A binder at this site on bacterial arsenate reductase faces a mixed chemical surface: small and branched hydrophobic side chains lie among arginines and acids, spread over helix, strand and loop. The binder here is a nanobody, mutated one variant at a time, with each variant built on the best design so far, called the template. All structures and binding outcomes below are computed, not measured.

Target sequence: MTVSILHNPRCSKSRATLALLDEHDVKVDVILYLEDTPSVDELKSIISKLGIEAHELIRFNESVAGDLGIKTTDERSQQEWIELMVNNPILIERPVVISSDKAAIGRPPENVLDII

Starting nanobody: EVQLVESGGGLVQPGGSLTLSCAASGSISSIDWRAWYRQAPGKKRELVAEIIGARIKTYMDSVKGRFTISRDNAKNSVYLQMNSLRAEDTAVYYCAAASIYVDDPSGWHWGQGTLVTVSS

A model of the two together, with the target as the first chain:
Amino acid sequence: MTVSILHNPRCSKSRATLALLDEHDVKVDVILYLEDTPSVDELKSIISKLGIEAHELIRFNESVAGDLGIKTTDERSQQEWIELMVNNPILIERPVVISSDKAAIGRPPENVLDII
Amino acid sequence: EVQLVESGGGLVQPGGSLTLSCAASGSISSIDWRAWYRQAPGKKRELVAEIIGARIKTYMDSVKGRFTISRDNAKNSVYLQMNSLRAEDTAVYYCAAASIYVDDPSGWHWGQGTLVTVSS
Repeated sequence: MTVSILHNPRCSKSRATLALLDEHDVKVDVILYLEDTPSVDELKSIISKLGIEAHELIRFNESVAGDLGIKTTDERSQQEWIELMVNNPILIERPVVISSDKAAIGRPPENVLDII
Repeated sequence: EVQLVESGGGLVQPGGSLTLSCAASGSISSIDWRAWYRQAPGKKRELVAEIIGARIKTYMDSVKGRFTISRDNAKNSVYLQMNSLRAEDTAVYYCAAASIYVDDPSGWHWGQGTLVTVSS
């Protein structure tokens, strides 16, 4: 079984999720999403697999969110939220583990066990 | 207390190769994450490669296929094999070590750095 992970090496939850996947002998394709950011279409697919609204994937506590003046109460289209994340990838919540038909946010890391 | 000592830096021509080493000593049983970072003049320190446990290796895109991270637990050492070196690889290379659970880089262990210069 092979999954992808949107990974930030500075994030302990992201590192712990990788270690957990390795413990379960899951082959992992690691995506350093701050350098190799998903396209708009790829992020749409991930959000659909997560079963959430686009804004729920945003890290509103990041300084970039404040600089952009965005708030959880803003009324934007799904497309607008996705474009914000693609243009400002630090806003994307991590880690995200993606299988062929499901995805999970590894917060806590054990959440990803539901999709492997 | 964990101590990390890098070695293997130097001057090399474009297309050349170097092997960096990072020897760890002290209370090393809890350091299951090891990494190489680099910092070019005027730039932020950036991840080059990481290794978690024995098998999970991650590389920045610009070094994939050229650099290989490896680990030798008997020597408590991590290596960075750098092939097909380019001018843009010129930087001070630092090794880092931590538990996978430590977020704050101030809680990571860092070496003092080894300079790699790629110049004709």

Numbering is sequential along each chain, not by an antibody scheme, and every mutation is in the binder.

The first variant carries I100→V in CDR3, where isoleucine rests against the target's R15 and A16 and hydrogen-bonds to R15 through its backbone. The predicted grip is no tighter or looser than before. Valine keeps the packing and adds target A19, though the hydrogen bond drops out, suggesting an even trade. The starting design remains the template.

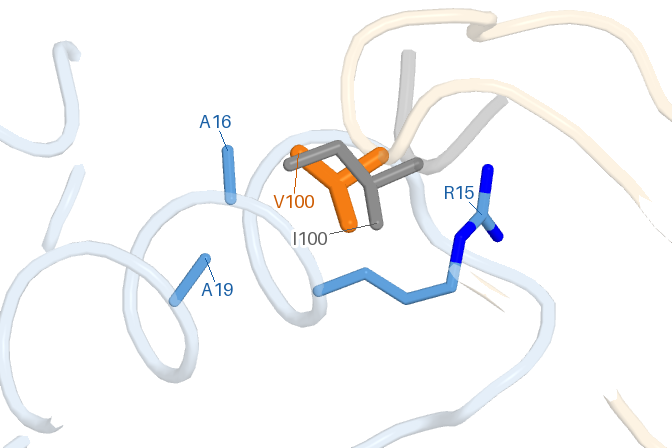
I100→V is shown near target R15, A16 and A19, with the old side chain gray, the new one orange and target residues blue. Each close-up shows one of several predicted models, with close polar atoms joined by dashes; the text goes by what most predictions agree on, which may be fewer bonds.

Next come I52→L, Y59→N and I100→R together. In CDR2, I52 lies against target R15, L18 and A19 and Y59 grazes target L32, while I100 meets target R15 and A16. These mutations make the nanobody bind worse in the prediction, and no reliable pose emerges. Repulsion between the new arginine and target R15 is plausible, but no mutation is isolated.

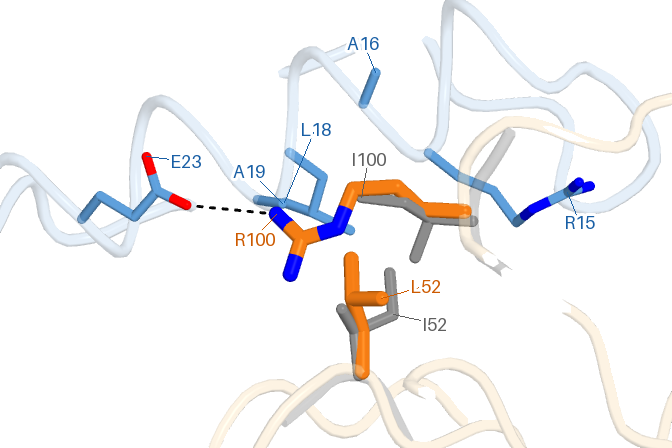
I100→R and I52→L appear with target R15, A16, L18 and A19.

D103→L replaces a CDR3 aspartate that sits against target S12 and hydrogen-bonds to its side chain and backbone. This variant is predicted to bind more loosely than the template. Its placement is uncertain, but a greasy side chain probably suits this polar spot poorly.

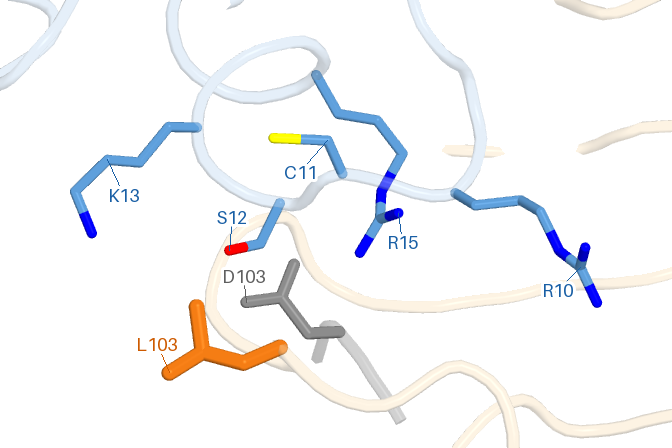
D103→L is drawn beside target S12, K13 and R15.

The binder is next altered by Y59→T, S99→R and D103→G. Y59 and S99 only brush target L32 and R15, respectively, whereas D103 bonds to target S12. The modelled grip stays about as it was. All three new residues make only glancing contact, and binder R55 loses its bond to the backbone of target D22. Unless the other mutations compensate, the bonds to S12 seem dispensable.

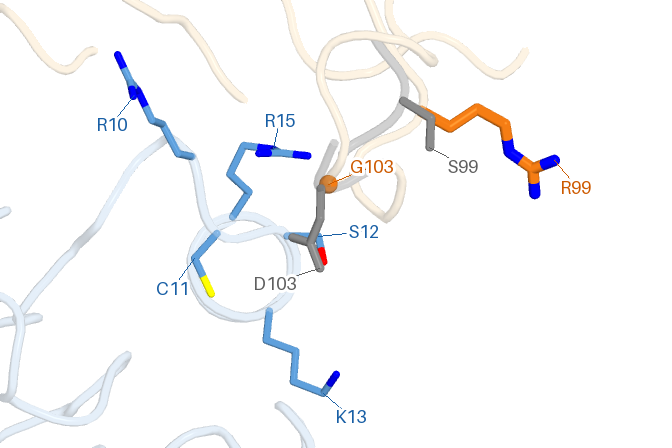
D103→G and S99→R are shown with target R10, S12 and R15.

I100→L rearranges the branching of the side chain that covers target R15 and A16. The computed grip is much the same as before. Leucine packs against R15 alone, without the backbone hydrogen bond, so this position appears to accept several aliphatic shapes.

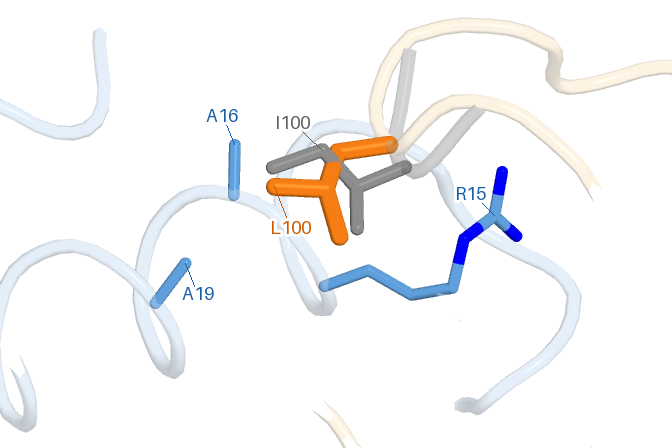
I100→L appears beside target R15, A16 and A19.

W108→Y shrinks a CDR3 ring that leans on target R10. The nanobody is predicted to bind about as well as before. Tyrosine only skims target P9, R10 and R15, while binder R55 gains packing against target D22. The tryptophan's contact with R10 may contribute little.

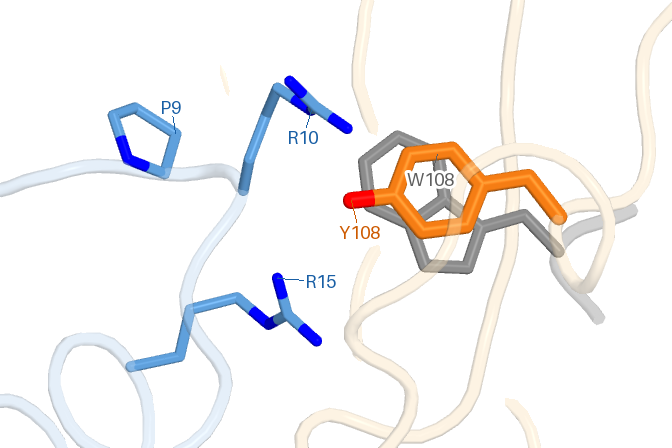
W108→Y is drawn with target P9, R10 and R15.

E50→Y replaces a CDR2 glutamate that hydrogen-bonds to target H7 and touches P9. Predicted binding is on par with the template. The ring lies against both residues, perhaps substituting packing for the lost bond. Elsewhere, binder D103 gains a salt bridge to target R15, and binder Y101 loses its packing with target A16.

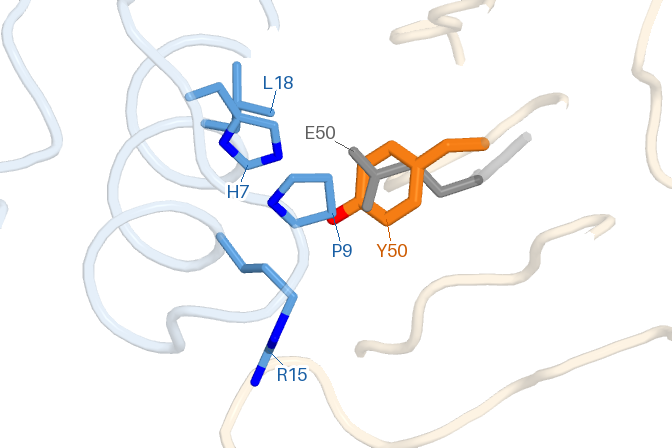
E50→Y is shown near target H7 and P9.

W33→R, I52→V and I100→V change three residues that all touch target R15, with the isoleucines also covering neighboring parts of its helix. Together they make the computed binding worse, leaving no dependable pose. Since I100→V alone is neutral, suspicion falls on the other two mutations or on the combination.

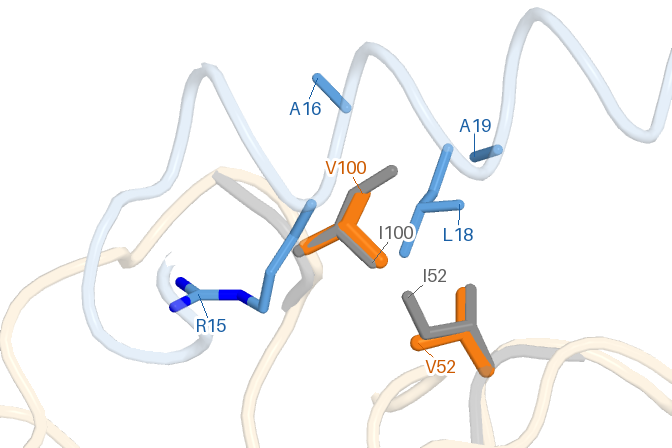
I100→V and I52→V are laid onto the earlier design's pose, beside target R15, A16, L18 and A19.

D103→I again removes the aspartate that bonds to target S12. The predicted grip is looser than before, and the complex cannot be placed with confidence. Leucine and isoleucine both fare poorly where the glycine-containing variant holds level, which suggests that adding hydrophobic bulk costs more than losing the hydrogen bonds.

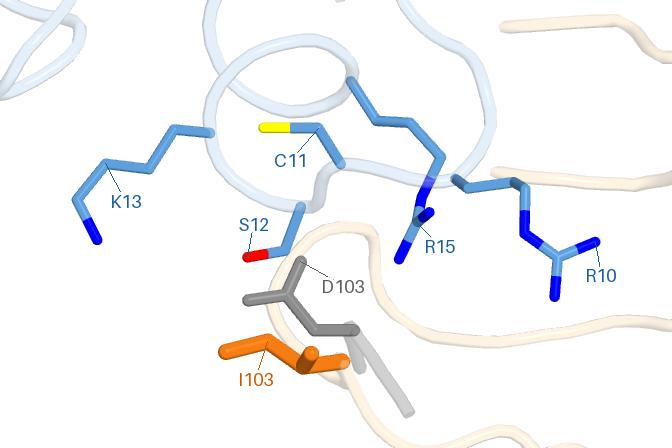
D103→I appears with target S12, K13 and R15.

I56→Q puts an amide in CDR2 where isoleucine contacts target L18 and D22. The nanobody is expected to bind about the same. Glutamine lies against target D22 and V28 and hydrogen-bonds to the backbone of V26, which may offset the lost contact with L18.

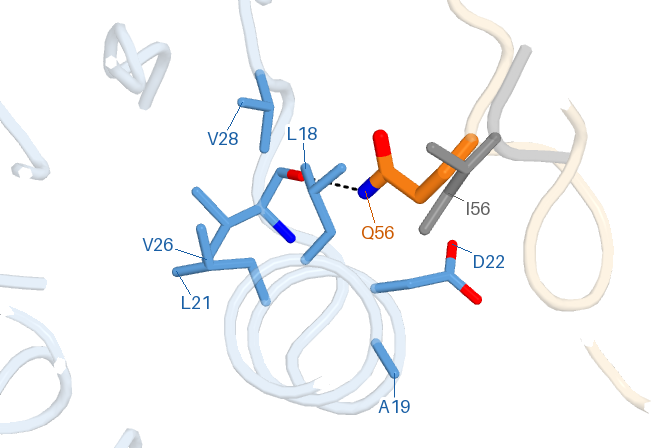
I56→Q is drawn among target L18, D22, V26 and V28.

Another variant combines E50→A, R55→H and Y101→F. E50 bonds to target H7, R55 forms salt bridges with target D22 and D25, and Y101 rests on target A16. Modelled binding is looser than the template's, with no trustworthy pose. Alanine cannot keep the side-chain hydrogen bond and histidine is mostly uncharged, so the combined loss of polar contacts could be responsible.

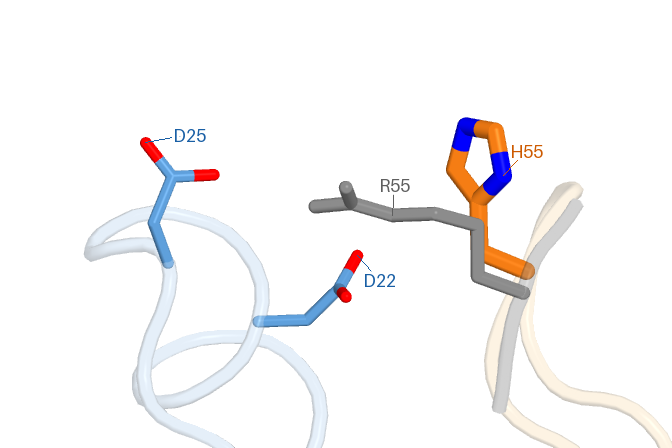
R55→H is shown beside target D22 and D25.

E50→L, I52→Y and I56→N alter the CDR2 surface that spans target H7, P9 and the helix from R15 to D22. The predicted grip loosens. No pose is firm enough to explain why, although tyrosine may be too large for the space that isoleucine fills against the helix.

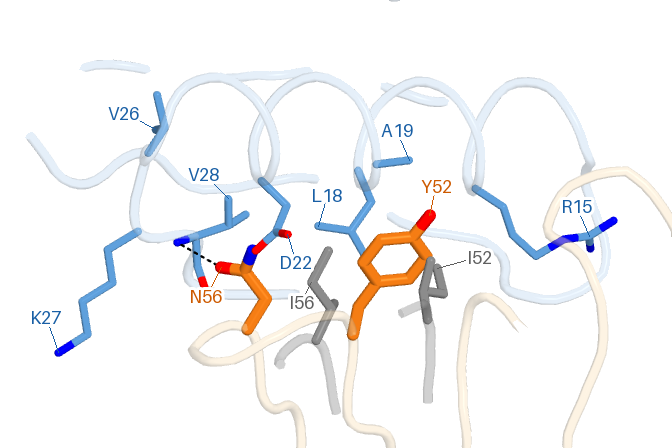
I52→Y and I56→N appear with target R15, L18, A19 and D22.

W33→R now appears alone, replacing the CDR1 tryptophan that lies against target R15. The computed grip is looser than before, and the binding geometry is unresolved. An aromatic ring is a good neighbor for arginine, whereas another positive charge probably repels it. This mutation could by itself account for the earlier loss in combination with I52→V and I100→V.

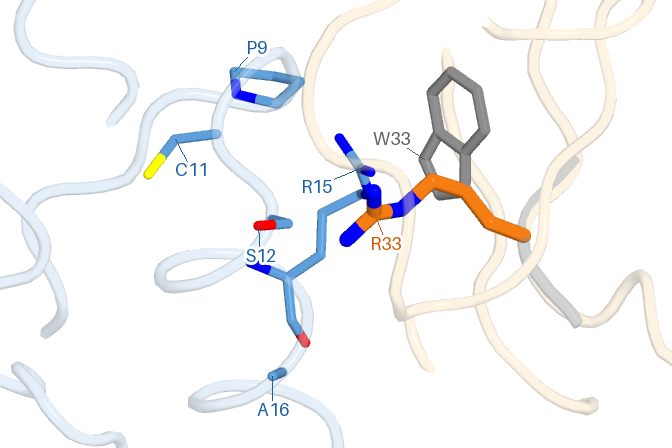
W33→R is laid onto the earlier design's pose, near target P9, S12 and R15.

E50→F, T58→L and D103→S follow. E50 and D103 bond to target H7 and S12, respectively, and T58 in CDR2 sits on the target's strand residues V30 and L32. The mutations make predicted binding worse, without a credible pose. Other variants tolerate an aromatic ring at 50 or a small residue at 103, so crowding at 58 is a reasonable but unproven explanation.

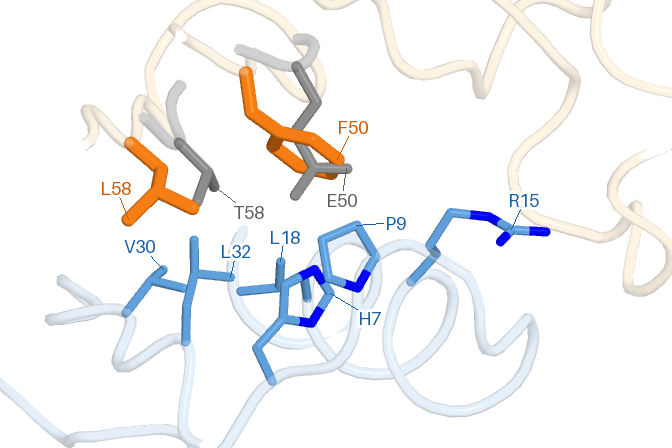
E50→F and T58→L are drawn with target H7, P9, V30 and L32.

S99→W greatly enlarges a CDR3 residue that scarcely reaches target R15. The variant is predicted to be on par with the template, still the starting design. Tryptophan makes no closer contact, probably because this position lies at the margin of the interface. Binder R55 again loses its bond to the backbone of target D22.

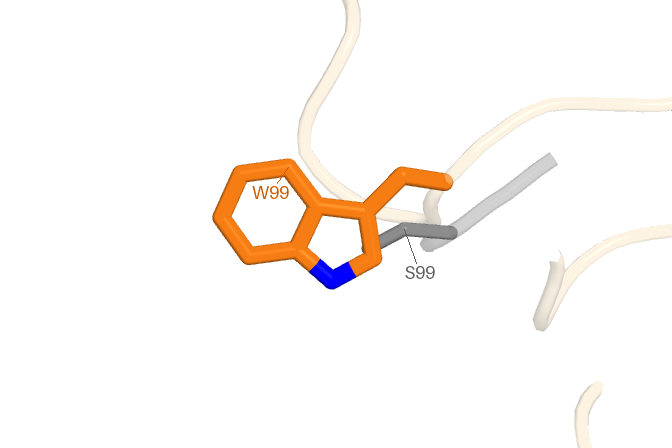
S99→W is shown with no target residue close enough to be drawn.

The binder is then altered by R55→N, I100→V and D103→E. R55 pairs with target D22 and D25, I100 covers target R15 and A16, and D103 bonds to target S12. The predicted grip tightens greatly, and this variant becomes the template.

N55 hydrogen-bonds to target D22 through both side chain and backbone, V100 adds packing against target A19, and the longer E103 reaches a salt bridge with target K13 while staying against S12. Binder A54 also gains a backbone bond to target D22, and binder I56 meets target V28. Since I100→V alone is neutral, the gain plausibly involves a closer-seated CDR2, the new charge pair, or both.

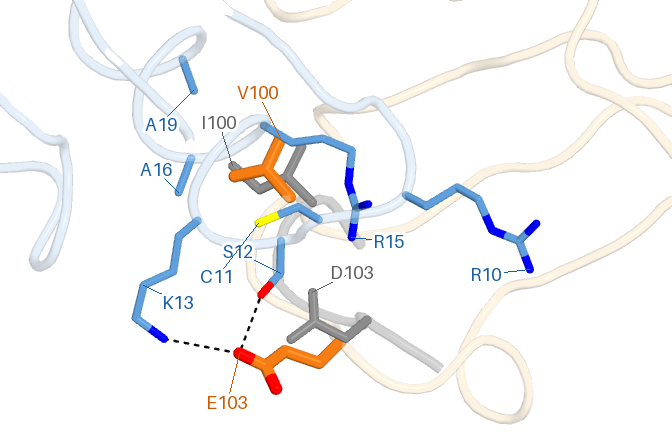
I100→V and D103→E appear with target S12, K13, R15, A16 and A19.

On this template, A54→K lengthens a CDR2 residue that contacts target D22 through a backbone hydrogen bond. The modelled grip is tighter than before, and the mutation is carried forward. Lysine keeps that bond, lies along D22 and forms a salt bridge with target D25, although binder N55 loses its side-chain bond. The likely benefit is that D25 regains the positive partner it lost with R55→N.

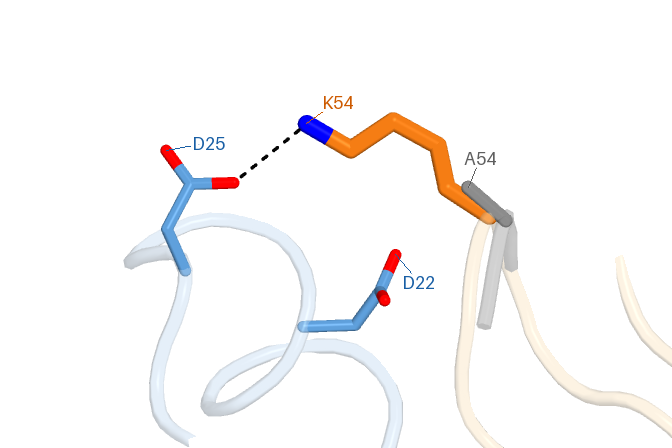
A54→K is drawn beside target D22 and D25.

D32→N, W33→L and I52→V come next. D32 has no stable contact with the target, W33 lies on target R15, and I52 touches target R15, L18 and A19. The mutations make the nanobody bind better in the prediction, and all three join the template.

N32 grazes target A19, L33 only brushes target R15, and V52 keeps target L18 and A19. Binder W108 now settles against R15, and binder I56 reaches target L21. Smaller side chains may let their neighbors fit more closely, though no single mutation can be credited. The acceptance of leucine at 33 supports the idea that arginine's charge is the trouble there.

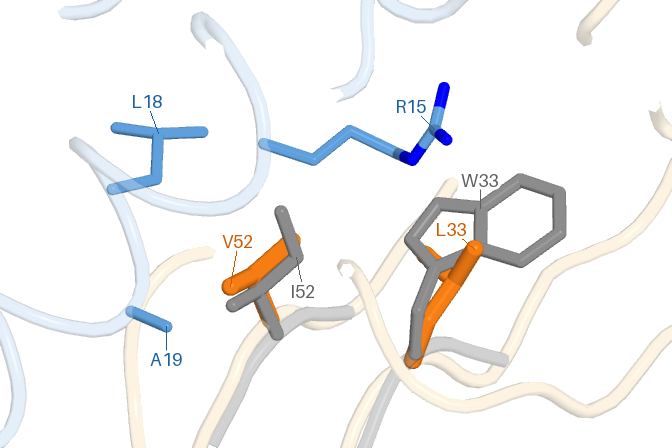
I52→V and W33→L are shown with target R15, L18 and A19.

T58→E introduces an acid where threonine rests on target V30 and L32. Predicted binding is far looser than the template's, so the mutation is dropped. No convincing pose remains. The probable cost is stripping water from a longer, charged side chain to press it against a hydrophobic patch.

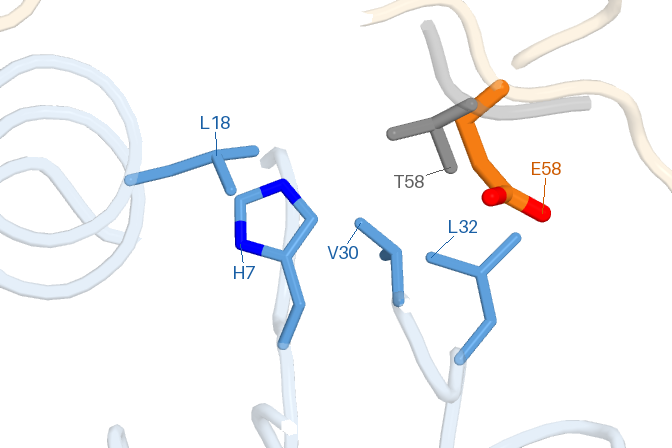
T58→E appears near target H7, L18, V30 and L32.

The best design overall carries D32→N, W33→L, I52→V, A54→K, R55→N, I100→V and D103→E. It is predicted to bind far better than the start, with a confidently modelled interface.

Final sequence: EVQLVESGGGLVQPGGSLTLSCAASGSISSINLRAWYRQAPGKKRELVAEIVGKNIKTYMDSVKGRFTISRDNAKNSVYLQMNSLRAEDTAVYYCAAASVYVEDPSGWHWGQGTLVTVSS

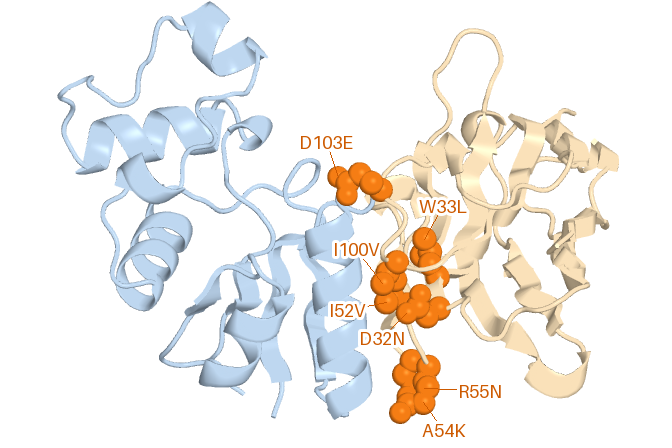
The whole final complex is shown with the target pale blue, the binder pale orange and the side chains that differ from the start as orange spheres.

The predictions favor a center of compact, uncharged side chains. Binder V52 and V100 cover the target helix from R15 to A19, I56 spans target L18, L21, D22 and V28, and T58 sits on target V30 and L32. Target R15 is held by binder W108 and by backbone hydrogen bonds from V102 and, in the final model, V100. Nearby, binder E50 bonds to target H7 and framework L47 rests on target P9.

At the edges, the predictions favor matched polar groups: a positive residue at binder 54 for target D25, backbone bonds from 54 and 55 to target D22, and an acid at 103. In the final model, E103 hydrogen-bonds to target S12 without the K13 salt bridge, so that pairing is less certain. Binder positions 99 and 108 tolerate the changes tried. The clearest things to avoid are arginine at 33, branched hydrophobic side chains at 103 and, above all, glutamate at 58.